Q: What is the target, and where does the binder sit?

A: It is a molybdopterin-dependent oxidoreductase from a Chloroflexota bacterium, possibly just one domain. The binder, a nanobody, is modelled against a largely helical patch with neighbouring loop and strand residues. Every structure and binding effect here is a computed estimate, and none has been measured.

Q: The target sequence is: MKVQPERVLQTLPVFTTSAEVTEWTSLRVTGLVADSLLLDLDRLAKLPQDTLVEDFHCTHGWVVPELQWEGVHLKSILEMAGPLSNATYVSVTAGDYRMGFSLYDVYTTKILVALKLNGETLTPDHGYPCRLIASGKLCHYSVKWIETIEITDRPPEHTGTAIAASRAGQA

The starting nanobody is: QVQLQESGGGLVQAGGSLRLSCKASGITLRRYSTTWYRQAPGKERELVALIFPGGYTATVDSVKGRFTISRDNVQNTVYLEMNNLKPEDTAVYYCNAELSYLNLEYWGQGTQVTVSS

Predicted starting complex, target first:
């Protein structure tokens, strides 16, 4: 049986508002690393920036075509922190929302800590100050207002999957 | 001057083995993510195996269990051990060293691997 065509949206919907965002001062990088980091927005903006232009697909059956994201490759952040020899996974967290990747994924997939959408600084509703964008992944991987990147030796629990599913039908 | 030199390619019968080497000068591979890519004629270059600075390694599913990547930090060399070779493995194999947060990337010239049926 063929999958239903995705519903095309013109703009990226908002599931959680800026009123739900805690105060953010820096992105913390921690765990199985040689050097823990605190990266404020100025520091993130000074790292090499990359661009990803991609349709944004959601598990709820919609797509927003050709969104342009600009930001720091997650691989670069990990390289700065210096993963230890037993590091195998990365956990990305904002509050209770967590998604994870193997280190293989981080190297082989373009994953940005995005600072801009369509040439403009992210609005708070779309993830200001920074948002995760992973090429080829569905919307629930796109962790907004990232607080912590933790390097681990076991796969993290994807609490983001359940949270995103509970928001079904809001867009 | 940074150089990556691949070696160890050649012609081999299906089921055979080869070991590719990527020797670096001008950089220390331990600090870089090192990847073997391959490119068959008319096809896009594809990742085969990687080794992270901390020692994490991975291979793509199509070569899992057959290929192993390793690094010798004393020799400043990354290896690709290729076993049970298949005609589909025929390609030019390239070594790539990358340190993304400094915007550094280097490629070798490539070494030909030909697997006859």
């Amino acid at each position: 049986m063929k999958v239903q065509p995705e519903r095309v949206l013109q703009t990226l919907p908002v599931f959680t508002t800026s009123a739900e965002v805690t105060e953010w001062t820096s992105l913390r990088v921690t765990g199985l690393v040689a050097d823990s980091l605190l990266l404020d927005l100025d520091r993130l903006a000074k790292l090499p920036q990359d661009t990803l232009v991609e349709d944004f697909h959601c598990t709820h059956g919609w797509v927003v075509p050709e969104l342009q994201w600009e930001g720091v490759h997650l691989k670069s952040i990990l390289e700065m922190a210096g993963p230890l020899s037993n590091a195998t996974y990365v956990s990305v967290t904002a509050g209770d929302y967590r998604m994870g990747f193997s280190l293989y994924d981080v190297y082989t997939t373009k994953i940005l800590v995005a600072l801009k959408l369509n040439g403009e600084t992210l609005t708070p509703d779309h993830g200001y100050p920074c948002r995760l964008i992973a090429s080829g992944k569905l919307c629930h991987y796109s962790v907004k207002w990232i607080e912590t990147i933790e390097i681990t030796d076991r796969p993290p629990e994807h609490t983001g999957t359940a949270i995103a599913a509970s928001r079904a039908g809001q867009a | 001057q940074v150089q990556l030199q691949e070696s160890g390619g050649g012609l081999v019968q299906a089921g055979g083995s080869l070991r590719l080497s990527c020797k670096a000068s001008g950089i220390t591979l331990r600090r870089y993510s090192t990847t073997w890519y391959r490119q068959a004629p008319g096809k896009e270059r594809e990742l085969v195996a990687l080794i992270f600075p901390g020692g994490y390694t991975a291979t793509v599913d199509s070569v899992k269990g057959r290929f192993t990547i390793s690094r010798d930090n004393v020799q400043n060399t990354v290896y690709l051990e290729m076993n049970n070779l298949k005609p589909e493995d025929t390609a030019v194999y390239y070594c790539n060293a990358e340190l993304s947060y400094l915007n550094l990337e280097y490629w070798g010239q490539g070494t030909q691997v030909t697997v006859s049926s």

How are they numbered?

A: Sequentially along each chain, with no antibody numbering scheme. Mutations are always in the binder, and each candidate is made from and compared with the best design so far.

Q: What does S to T at position 33, in CDR1, do?

A: Predicted affinity is about the same, so serine stays. It only grazes the target's E79 and Y107; threonine, with an extra methyl, rests against Y107 without evident benefit.

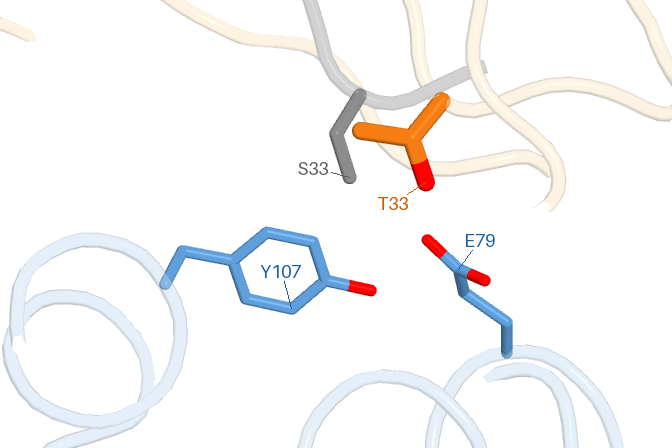
S to T at position 33 near target E79 and Y107, with the old side chain gray, the new one orange and target residues blue. The close-ups each come from a single predicted structure, whose polar contacts are dashed; the text goes by what most predictions agree on, which may be fewer bonds.

Q: And S to G at position 33?

A: This candidate is predicted to bind more weakly and is dropped. The model cannot place it reliably. Serine's contacts are light, so glycine may instead make CDR1 too flexible.

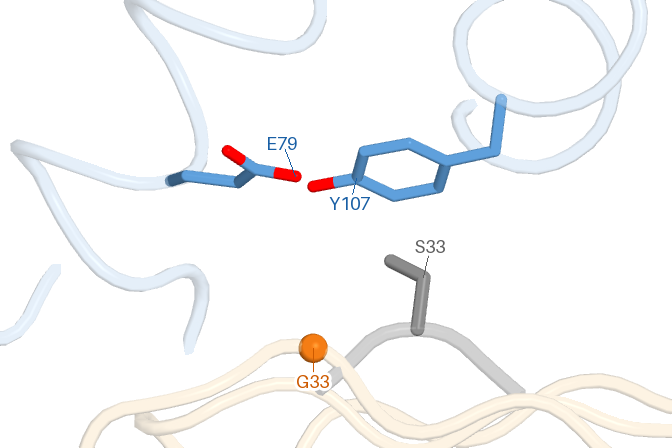
S to G at position 33, with target E79 and Y107.

Q: What about G to S at position 54, in CDR2?

A: Predicted affinity rises, making this the best design so far. Both residues merely brush the target's P83, L84 and S85, and the binder's F52 loses its contact with P83. The contacts don't explain the gain.

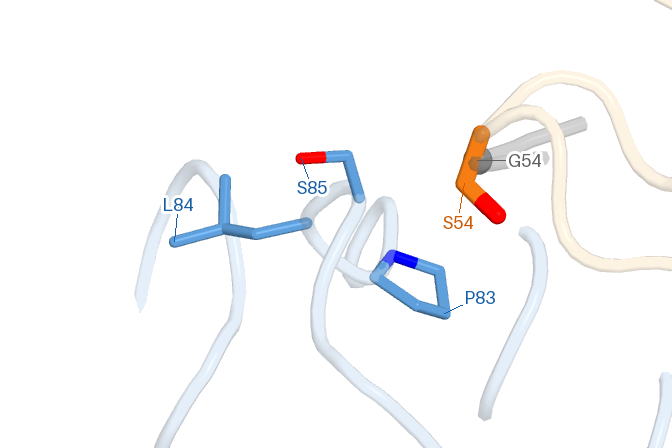
G to S at position 54, with target P83, L84 and S85.

Q: How does Y to F at position 56, also in CDR2, fare?

A: It is expected to hurt, so tyrosine stays. Tyrosine lies against the target's T88 and L103 and hydrogen-bonds to the backbone of Y104. Phenylalanine keeps that packing and adds S85 and A87, but loses the bond. Other contacts shift too, though the missing hydroxyl is a likely cause.

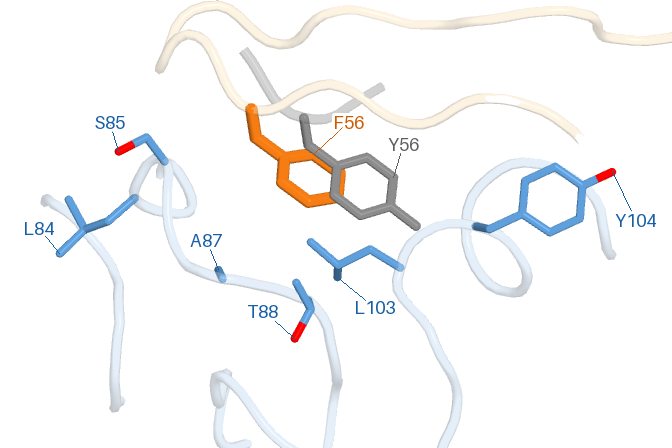
Y to F at position 56, with target residues including T88, L103 and Y104.

Q: What happens with L to N at position 99, in CDR3?

A: Predicted affinity falls sharply, and leucine is kept. It presses against the target's E79, whereas the asparagine candidate has no dependable pose. A nonpolar side chain may suit the carbon stem of that glutamate or support the binder's loop.

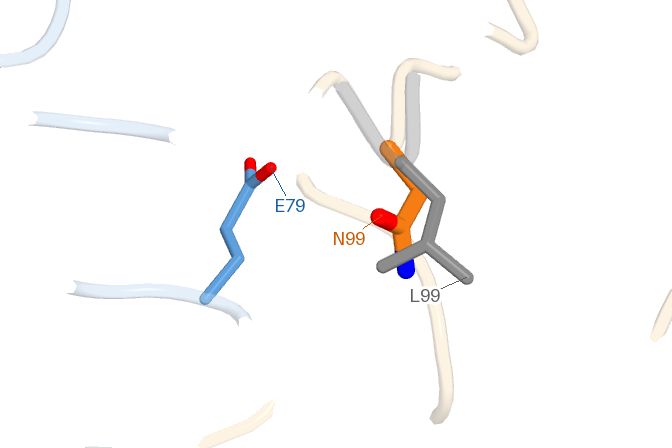
L to N at position 99, with target E79.

Q: And Y to D at position 101, in the same loop?

A: The candidate is predicted to bind far more weakly and is discarded. Tyrosine covers the target's S76, E79 and M80, and its backbone hydrogen-bonds to E79. With aspartate, the binder's placement is uncertain. Losing the ring and bringing negative charge near E79 could both contribute.

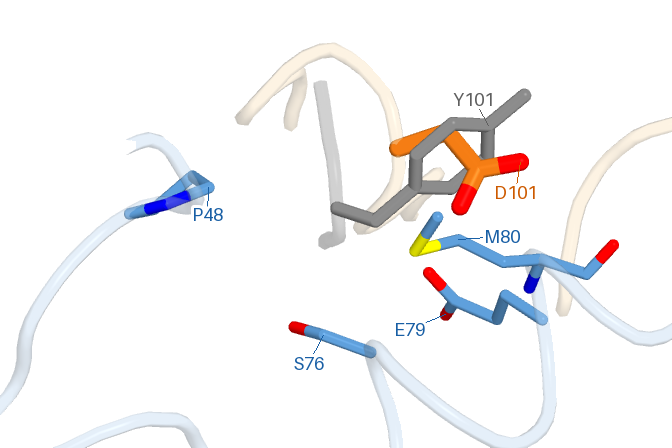
Y to D at position 101, laid onto the earlier design's pose, with target S76, E79 and M80.

Q: What does L to V at position 50, in CDR2, do?

A: It is expected to hurt a great deal, so leucine remains. Leucine nestles against the target's Y104 and Y107, while valine makes no consistent contact. It is probably too short to reach those rings.

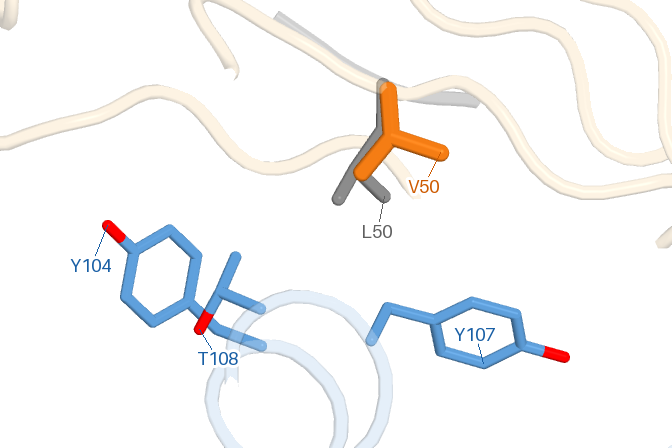
L to V at position 50, with target Y104, Y107 and T108.

Q: How about Y to N at position 56?

A: Predicted affinity is much lower, and tyrosine stays. Asparagine hydrogen-bonds to the backbone of the target's S85 and A87, but gives up the packing on T88 and L103 and the bond to Y104. Since phenylalanine also falls short, both ring and hydroxyl seem to matter.

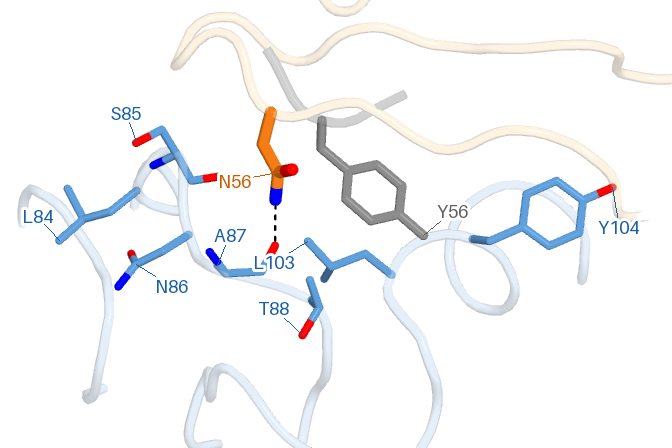
Y to N at position 56, with target residues including S85, A87, T88, L103 and Y104.

Q: What comes of A to G at position 58, in CDR2?

A: This candidate is predicted to bind more tightly and becomes the best design so far. Alanine leans on the target's Y104; glycine hardly meets it, and the binder's framework residue L47 now packs there. Removing the methyl may let that ring settle more comfortably.

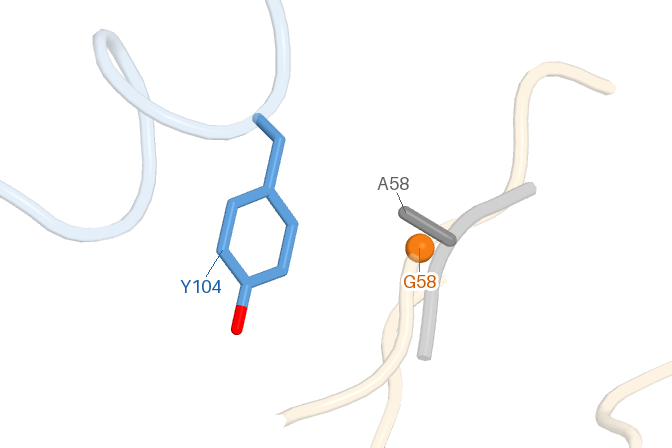
A to G at position 58, with target Y104.

Q: And S to P at position 100, in CDR3?

A: Predicted affinity falls steeply, so serine is retained. It sits against the target's K75 and S76, hydrogen-bonding to S76 and, through its backbone, to E79. The proline candidate cannot be positioned with confidence. Proline has neither a hydroxyl nor a backbone NH, and it may also distort the loop.

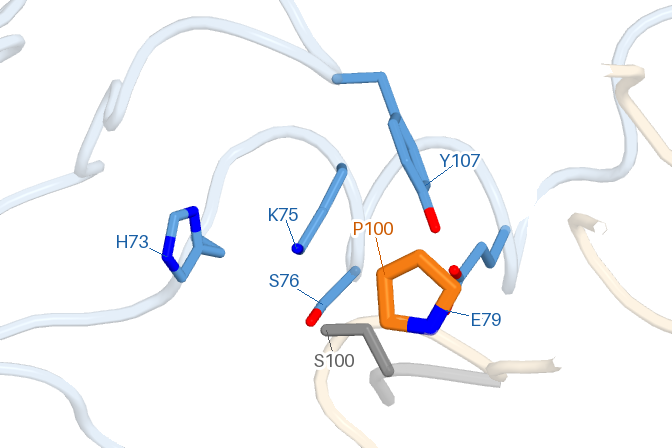
S to P at position 100, laid onto the earlier design's pose, with target K75, S76 and E79.

Q: What about Y to I at position 101?

A: The candidate is predicted to bind much more weakly and is set aside. Isoleucine touches the same target residues, S76, E79 and M80, and keeps the backbone bond to E79, so the contacts leave the loss unexplained. A flat ring may fit this surface better than a branched chain.

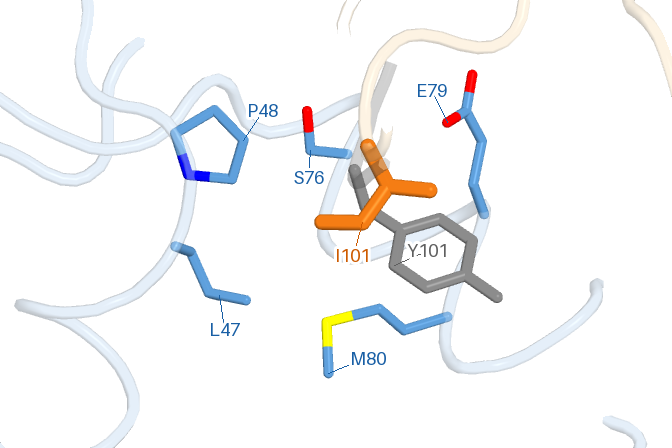
Y to I at position 101, with target S76, E79 and M80.

Q: How does F to I at position 52, in CDR2, fare?

A: It is expected to help, and this is now the best design so far. Phenylalanine contacts the target's L103 and Y107, while isoleucine keeps only Y107. The smaller residue may relieve crowding, though the contacts alone don't show why it gains.

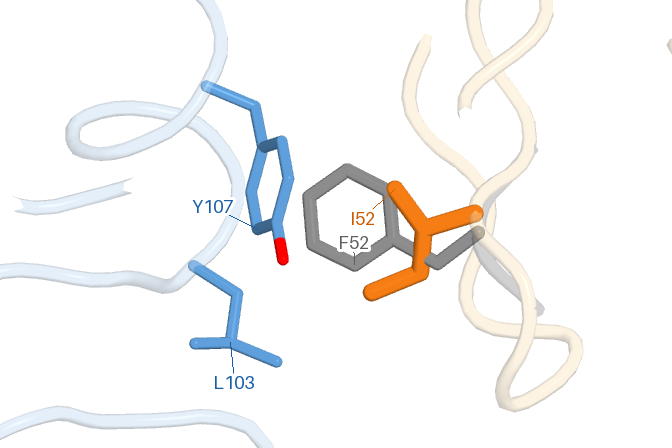
F to I at position 52, with target L103 and Y107.

Q: And L to I at position 99?

A: Predicted affinity holds roughly level, so leucine stays. Isoleucine scarcely reaches the target's E79, which leucine packs against. Given the asparagine result, nonpolar character seems more important here than that contact.

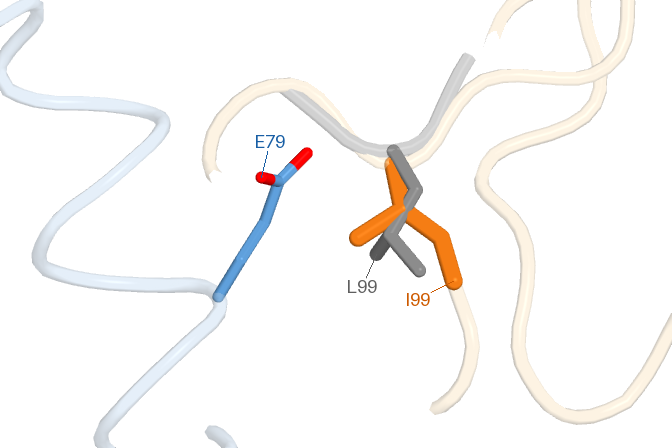
L to I at position 99, with target E79.

Q: What does E to D at position 98, in CDR3, do?

A: It is expected to make little difference, and glutamate is kept. Both acids form a salt bridge with the target's K75. Aspartate also lies close to the like-charged E79, at no apparent net cost.

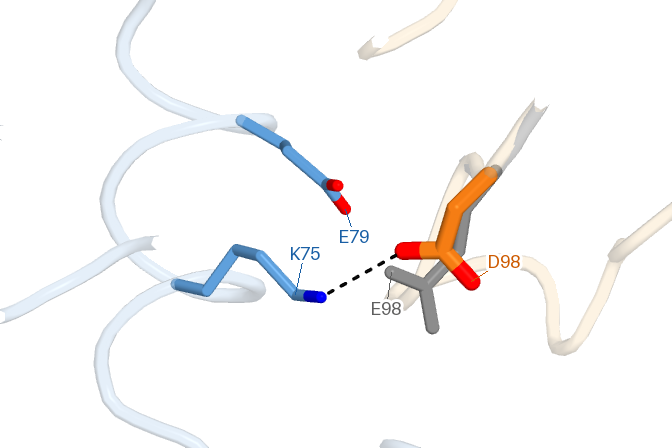
E to D at position 98, with target K75 and E79.

Q: What about S to T at position 100?

A: Predicted affinity is essentially unchanged, so serine remains. Threonine keeps the contact with the target's K75 and the backbone bond to E79, but trades S76 for packing on H73 and another hydrogen bond to E79. The exchanges appear to balance.

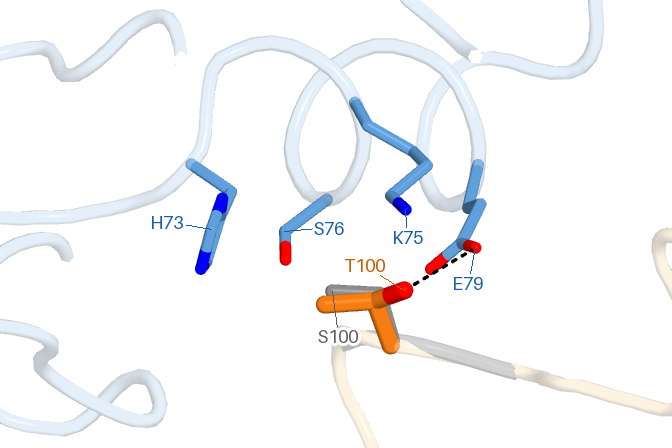
S to T at position 100, with target H73, K75, S76 and E79.

Q: And N to R at position 103, in CDR3?

A: The candidate is predicted to bind about as tightly and is not adopted. Either residue rests on the target's P48, and arginine's charge finds no partner.

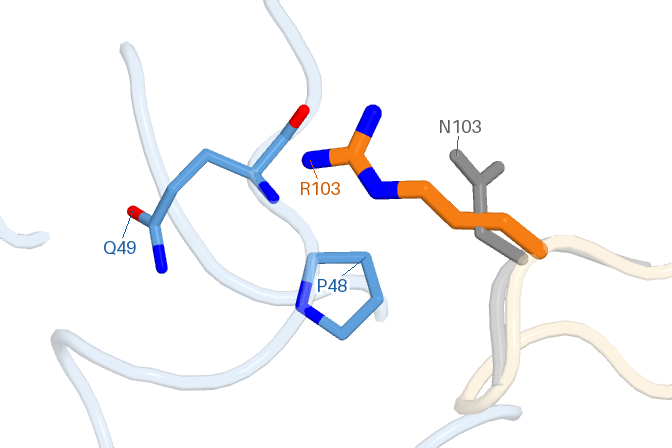
N to R at position 103, with target P48 and Q49.

Q: What happens with Y to F at position 101?

A: Predicted affinity barely moves, and tyrosine stays. Phenylalanine preserves the packing on the target's S76, E79 and M80 and the backbone bond to E79, though the one to S76 goes. Set beside aspartate and isoleucine, this suggests that the ring matters and the hydroxyl is dispensable.

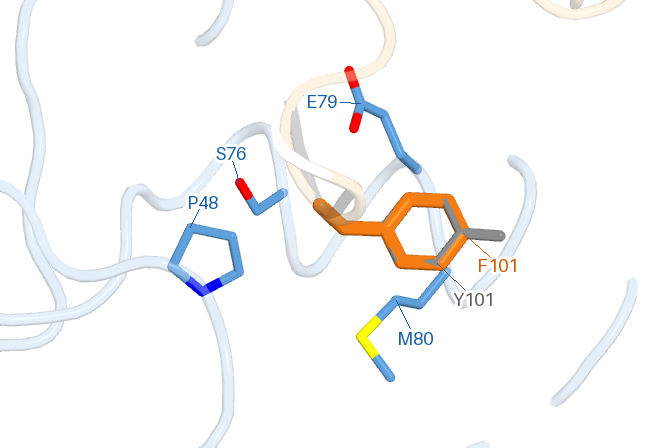
Y to F at position 101, with target S76, E79 and M80.

Q: Which design is best overall?

A: The one combining G to S at position 54, A to G at position 58 and F to I at position 52. It is predicted to bind far more tightly than the start, with a confidently modelled interface.

Its sequence is: QVQLQESGGGLVQAGGSLRLSCKASGITLRRYSTTWYRQAPGKERELVALIIPSGYTGTVDSVKGRFTISRDNVQNTVYLEMNNLKPEDTAVYYCNAELSYLNLEYWGQGTQVTVSS

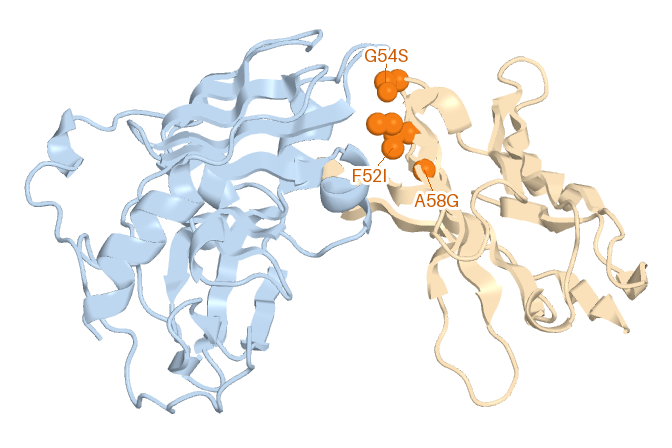
The final complex, target pale blue and binder pale orange, with side chains that differ from the start as orange spheres.

Q: What does this target want from a binder?

A: The predictions favor two areas of contact. In CDR2, they favor leucine at 50 to reach the target's Y104 and Y107, and tyrosine at 56 to lie on T88 and L103 and bond to the Y104 backbone. Nearby, they prefer isoleucine at 52, serine at 54 and glycine at 58.

In CDR3, they favor an aromatic ring at 101 over the target's S76, E79 and M80, serine or threonine at 100 with its backbone bonded to E79, and leucine or isoleucine at 99. Either acid at 98 pairs with the target's K75. Binder position 103 accepts asparagine or arginine, and 33 accepts serine or threonine.

The predictions argue against glycine at 33, shortening 50 to valine, removing the hydroxyl or ring at 56, asparagine at 99, proline at 100, and losing the ring at 101.